# Substitutions in a nanobody modelled against riboflavin synthase

Target, riboflavin synthase from Leptospirillum: MFSGIIETVGVLMETEKKHGGMHLVFGGVSFAGELVIGESIAIDGACMTVVRSDGERMSFDVDLSLETLSVTQMGSWTPGRRVNLERALRLSDRLGGHLVLGHVDDTGWLISRRDEGGTTFLTIGVPIRHASLLIPKGSITVDGISLTVNALSDYPEEESVHVELAIIPHTLSATNIGERKPGDLIHIEFDVVGKYILRAGSIEKSGDGTFRPL

Starting nanobody: QVQLQESGGGLVQPGGSLRLSCAASGFTLGDAHMSWVRQAPGEGREWVSYIMAKYRYKYYADSVKGRFTIARDNVKNTLYLLMDSLKSDDTAVYYCARPVRNPNSLRDISNIDVWGQGTQVTVSS

All structures and binding outcomes here were computed, not measured. Numbering runs sequentially along each chain and follows no antibody scheme.

The site had two main parts. The binder's CDR2 met a hydrophobic patch formed by target W109, I111 and P127, beside the acidic run E157 to E159. Its CDR3 lay against the largely helical target segment L69 to S76 and the stretch P182 to L185, where many of its hydrogen bonds went to backbone atoms. Each design was compared with its parent, the best design up to that point.

## 1. N104T

The N104T variant was predicted to bind the target better. In CDR3, the asparagine had hydrogen bonded to target W77, R81 and the S76 backbone. Threonine gave up those bonds but kept the packing on S76 and the main-chain bond to L185. Elsewhere, binder R107 gained a salt bridge to target D184, while binder P103 and S105 lost hydrogen bonds. A compact, branched side chain may have suited the loop better, and this design became the parent.

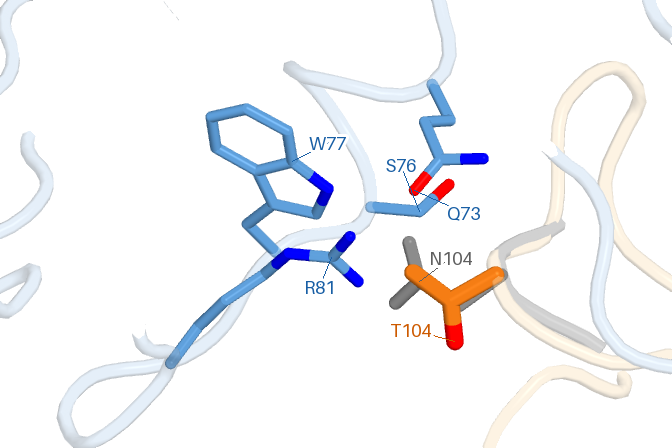
N104T, with the old side chain in gray, the new one in orange, and target Q73, S76, W77 and R81 in blue. Here and below, any dashes link polar atoms that lie close in one sampled model; only those that persist from model to model count as bonds in the text.

## 2. M52F+Y55E+N102H+P103F

Put simply, M52F+Y55E+N102H+P103F made predicted binding far weaker. The binder could not be placed reliably, so there were no new contacts to interpret. In the parent, N102 had bonded to the backbone of target L69, S70 and T72, and P103 had rested on target L185. Larger rings may not have fitted there, and E55 may have been repelled by the target's acidic run, but no single substitution could be blamed.

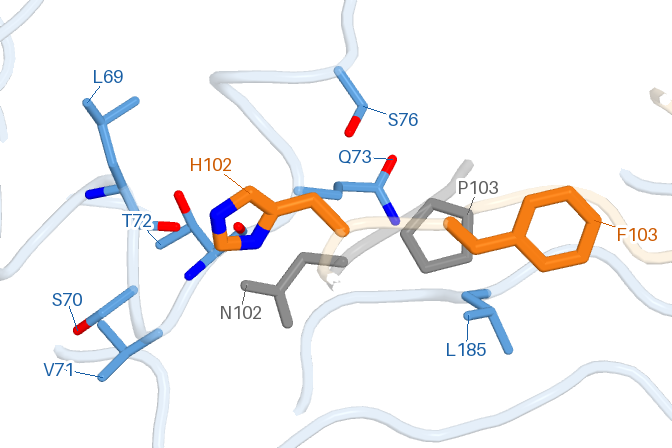
N102H+P103F laid onto the parent's pose, beside target L69 to Q73, S76 and L185.

## 3. R56N

With R56N, modelled binding held steady. This CDR2 arginine had formed a salt bridge with target E159. Asparagine instead bonded to the E157 backbone and lay against E158, while binder Y55 gained packing on target R129. The charge pair was apparently replaceable, as exposed salt bridges often are. The substitution was not kept.

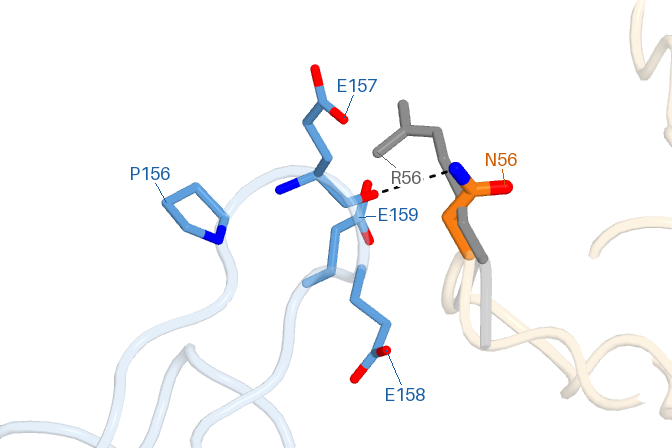
R56N beside target P156, E157, E158 and E159.

## 4. R56Q+Y59M+V100Y+N102W

Variant R56Q+Y59M+V100Y+N102W behaved as a much poorer binder in the prediction. Binder Q56 contacted target E158, M59 still sat on target P182, and Y100, like the valine, only grazed target S76.

Binder W102 spread over target S70, V71, T72 and T107 but lost the asparagine's bonds to the L69 and T72 backbone. The salt bridge from binder R107 to target D184 also went. An indole cannot reproduce an amide's hydrogen bonding, which made N102W a plausible cause, although it was not tested alone.

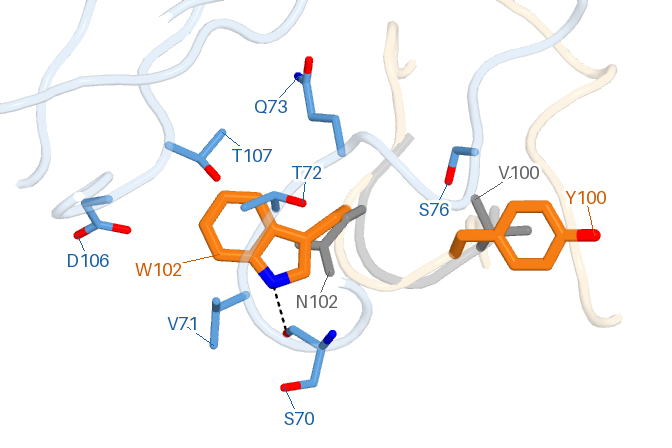
N102W+V100Y with target S70 to Q73, S76, D106 and T107.

## 5. Y55H

After Y55H, the target was expected to be bound about as well as by the parent. The CDR2 tyrosine had touched target P127 and hydrogen bonded to R129. Histidine kept P127, added W109 and bonded to the E159 backbone instead. It looked like an even exchange, and the parent stayed.

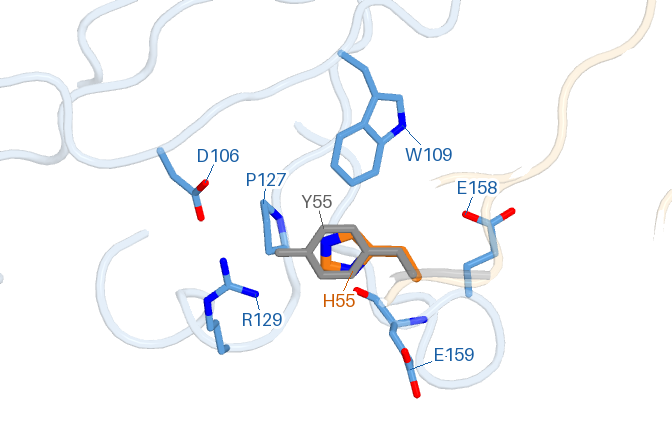
Y55H among target W109, P127, R129 and E159.

## 6. P103G

The P103G variant was predicted to bind far worse. The CDR3 proline had packed against target L185, whereas glycine scarcely reached the surface, and neighbouring binder N102 lost its bond to the target T72 backbone. Proline restricts the main chain and glycine frees it, so the substitution probably cost both a hydrophobic contact and the loop shape that positioned N102.

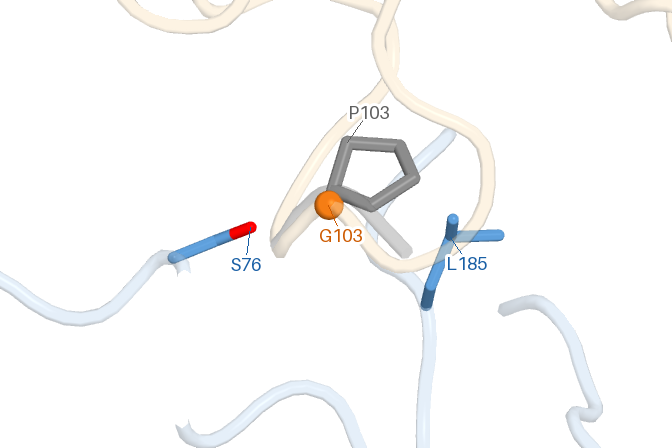
P103G beside target S76 and L185.

## 7. Y55R+R101K+T104N+N111G

Together, Y55R+R101K+T104N+N111G loosened the binder's predicted hold. Binder R55 lay on target W109, without the tyrosine's P127 and R129 contacts. The restored N104 turned to target T78 and R81 and lacked the main-chain bond to L185. Binder positions 101 and 111 had little contact before or after.

Elsewhere, the losses included binder Y50's contact with target G183 and N102's bond to target L69. The result agreed with the earlier preference for threonine at 104, but the other substitutions could have contributed.

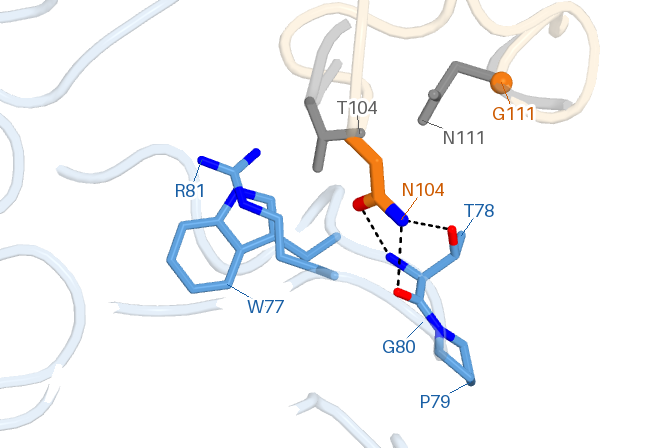
T104N+N111G, with the parent laid onto the new pose, near target W77 to R81.

## 8. Y57M

With Y57M, computed binding dropped. The CDR2 tyrosine had spanned target W109, I111 and E158. Methionine kept W109 and touched E159 but left I111 and E158, and binder R107 lost its packing on target P182. A flexible chain seemed a poor replacement for a broad, flat ring on this patch.

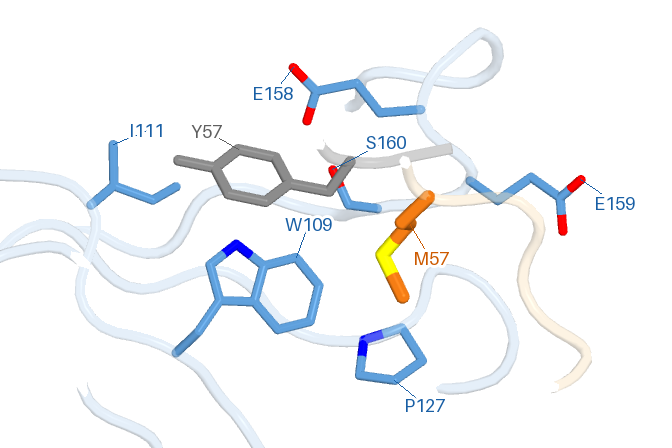
Y57M with target W109, I111, E158 and E159.

## 9. Y55V

Variant Y55V came out as an improved binder in the model. Valine retained the contact with target P127, added packing on E159 and gave up the hydrogen bond to R129. Binder R107 also lost its contacts with target P182 and D184, so the contacts alone did not explain the gain. A compact aliphatic group may simply have fitted more easily beside P127. This became the parent, carrying Y55V+N104T.

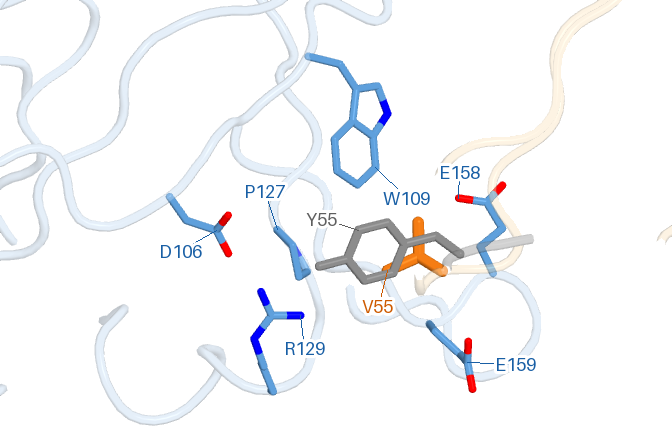
Y55V among target W109, P127, R129 and E159.

## 10. R56N

Following R56N on this new background, predicted binding matched the parent's. Asparagine preserved the main-chain bond and packing with target E158, and replaced packing on E159 with hydrogen bonds to E159 and the E157 backbone. The extra bonds brought no evident benefit, perhaps because water satisfies such groups equally well. Arginine stayed.

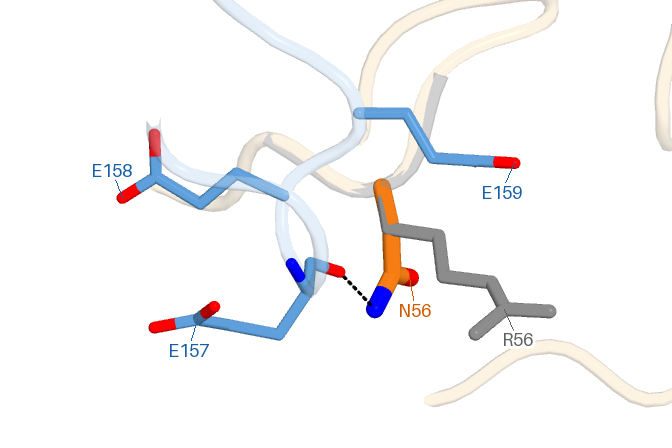
R56N beside target E157, E158 and E159.

## 11. Y57L

For Y57L, the prediction was weaker binding. Leucine still touched target W109 and E158 but lost I111 and the main-chain bond to E158. Gains elsewhere, including binder V55 on target W109, did not compensate. Both leucine and methionine had now missed I111, suggesting that position 57 needed the ring's reach and shape as well as its hydrophobicity.

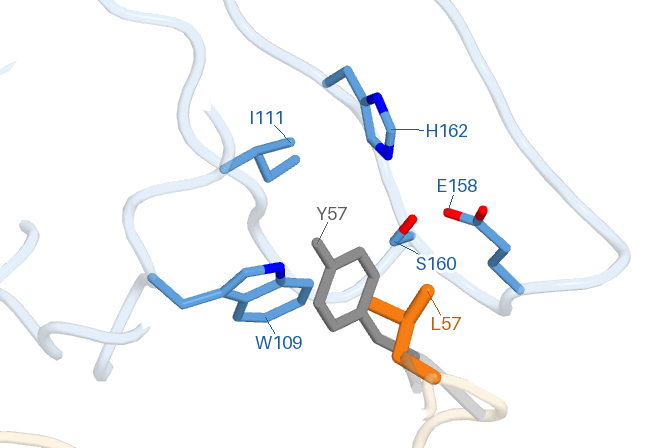
Y57L with target W109, I111, E158 and H162.

## 12. V55L

In short, V55L left the modelled grip about as it was. Leucine kept target P127 and E159 and extended to W109, while binder R56 gained hydrogen bonds to target E157 and E159. Either aliphatic residue seemed to serve here, and the parent kept its valine.

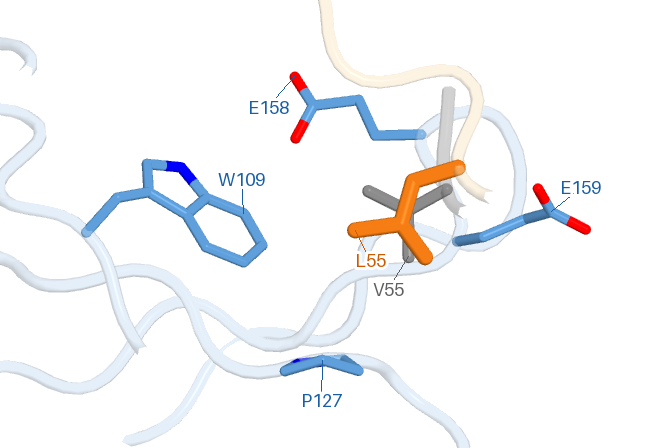
V55L among target W109, P127, E158 and E159.

## 13. M52V+K54R+R56N+R107Y

With M52V+K54R+R56N+R107Y, predicted binding rose. In CDR2, V52 packed on target W109 as methionine had, R54 remained marginal to the interface, and N56 added a bond to the target E157 backbone. In CDR3, R107 had packed only on target G183, whereas tyrosine covered P182, G183 and D184 and hydrogen bonded to D184. Binder S105 lost its own bond to D184, while binder V55 and R101 gained packing on target W109 and S70, respectively.

The tyrosine's wider coverage was an attractive explanation, since R56N alone had been neutral, but its effect was not isolated. All four substitutions passed into the new parent.

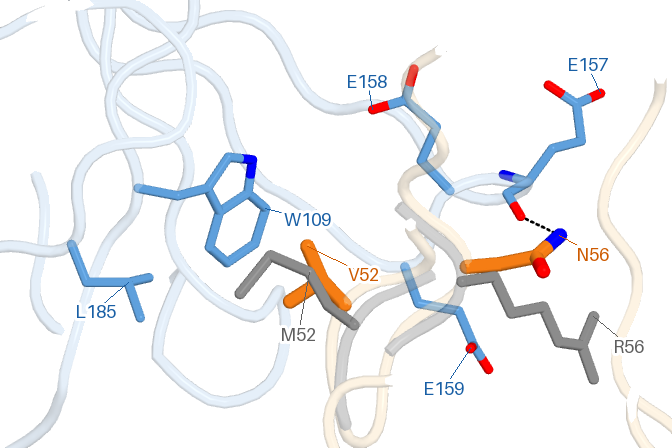
R56N+M52V with target W109, E157 to E159 and L185.

## 14. Y59S

Variant Y59S was modelled as roughly equivalent to the parent. By this stage the CDR2 tyrosine only brushed target P182, and serine made no lasting contact. There was apparently little to lose at this edge of the interface, and the parent was unchanged.

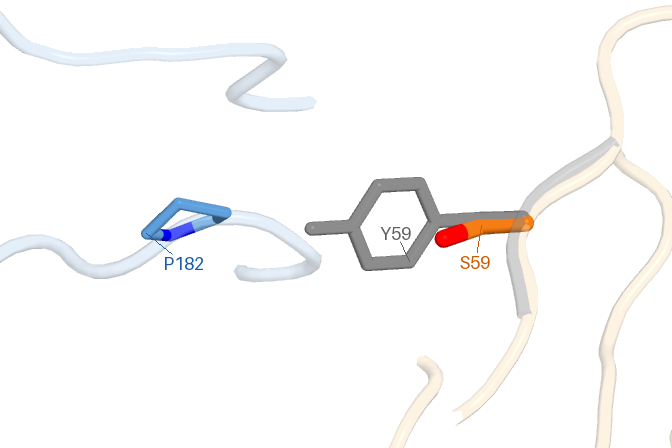
Y59S near target P182.

## 15. S105V

After S105V, the target was expected to be bound less well than by the parent. The CDR3 serine had fitted against target D184, but valine made only glancing contact there. Binder Y107 lost its hydrogen bond to D184 and binder T104 shifted its packing from target S76 to Q73. A branched, nonpolar group beside the carboxylate may have disturbed the surrounding loop.

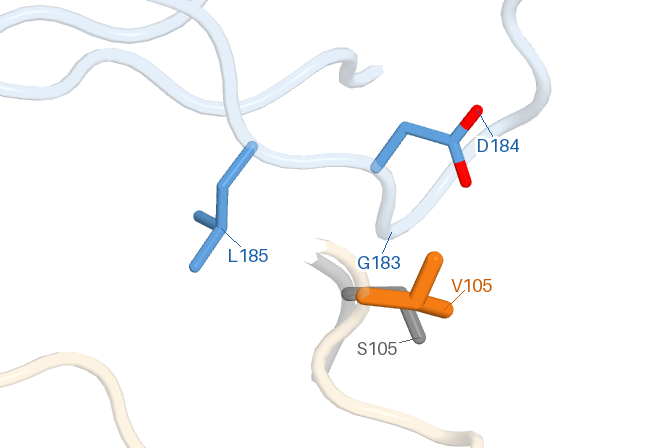
S105V beside target G183, D184 and L185.

## 16. N56H

The N56H variant was predicted to bind about the same. Histidine kept the main-chain bond and packing with target E158, trading the E157 backbone bond for packing on E159. Binder R101 lost a bond to the target S70 backbone. Position 56 again seemed tolerant of different polar side chains, and asparagine was retained.

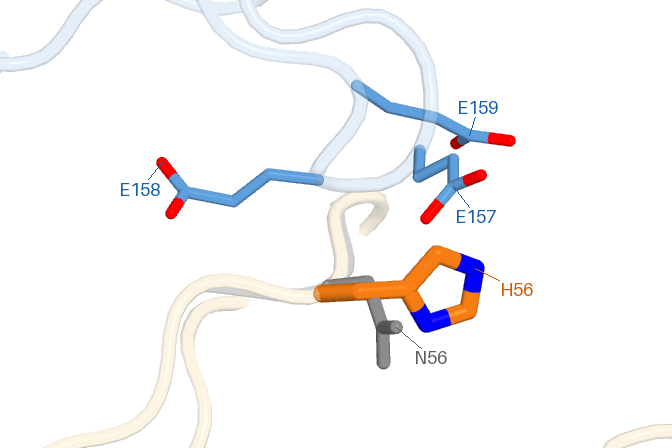
N56H beside target E157, E158 and E159.

## The final design and what the target favored

The best was design 13, which carried M52V+K54R+Y55V+R56N+N104T+R107Y. It had a confidently modelled interface and was predicted to bind far better than the starting nanobody.

Final sequence: QVQLQESGGGLVQPGGSLRLSCAASGFTLGDAHMSWVRQAPGEGREWVSYIVARVNYKYYADSVKGRFTIARDNVKNTLYLLMDSLKSDDTAVYYCARPVRNPTSLYDISNIDVWGQGTQVTVSS

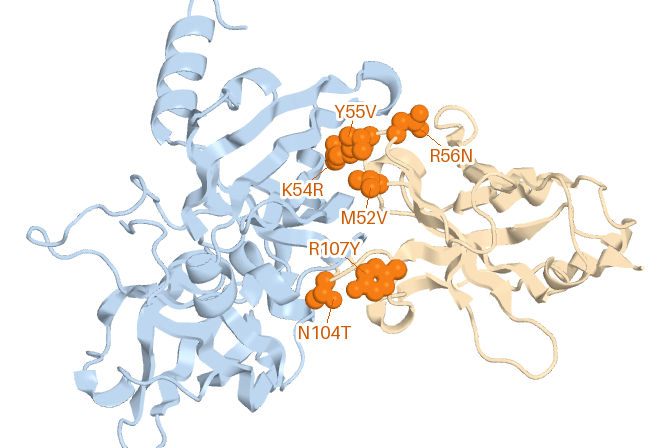
The final complex, with the target in pale blue, the binder in pale orange and side chains that differ from the start as orange spheres.

In CDR3, the predictions favored compact residues fitted closely to the target's backbone. Binder N102 supplied an amide for target L69, S70 and T72, P103 rested on target L185, and T104 and L106 made main-chain bonds to target L185 and G183. Small, polar S105 suited target D184, and the best design laid Y107 across target P182 to D184. Glycine at 103 and valine at 105 were substitutions to avoid. Rings at 102 or 103 were suspect, though seen only in combinations.

In CDR2, the predictions favored tyrosine at 57, spanning target W109 and I111, over methionine or leucine. Position 55 did best with valine or leucine against target P127, and either valine or methionine at 52 covered target W109. Position 56 accepted arginine, asparagine or histidine, so the target's acidic run did not appear to demand a positive charge there, and 59 tolerated serine. Overall, predicted binding seemed to depend more on side-chain fit and a well-held CDR3 than on adding hydrogen bonds or salt bridges.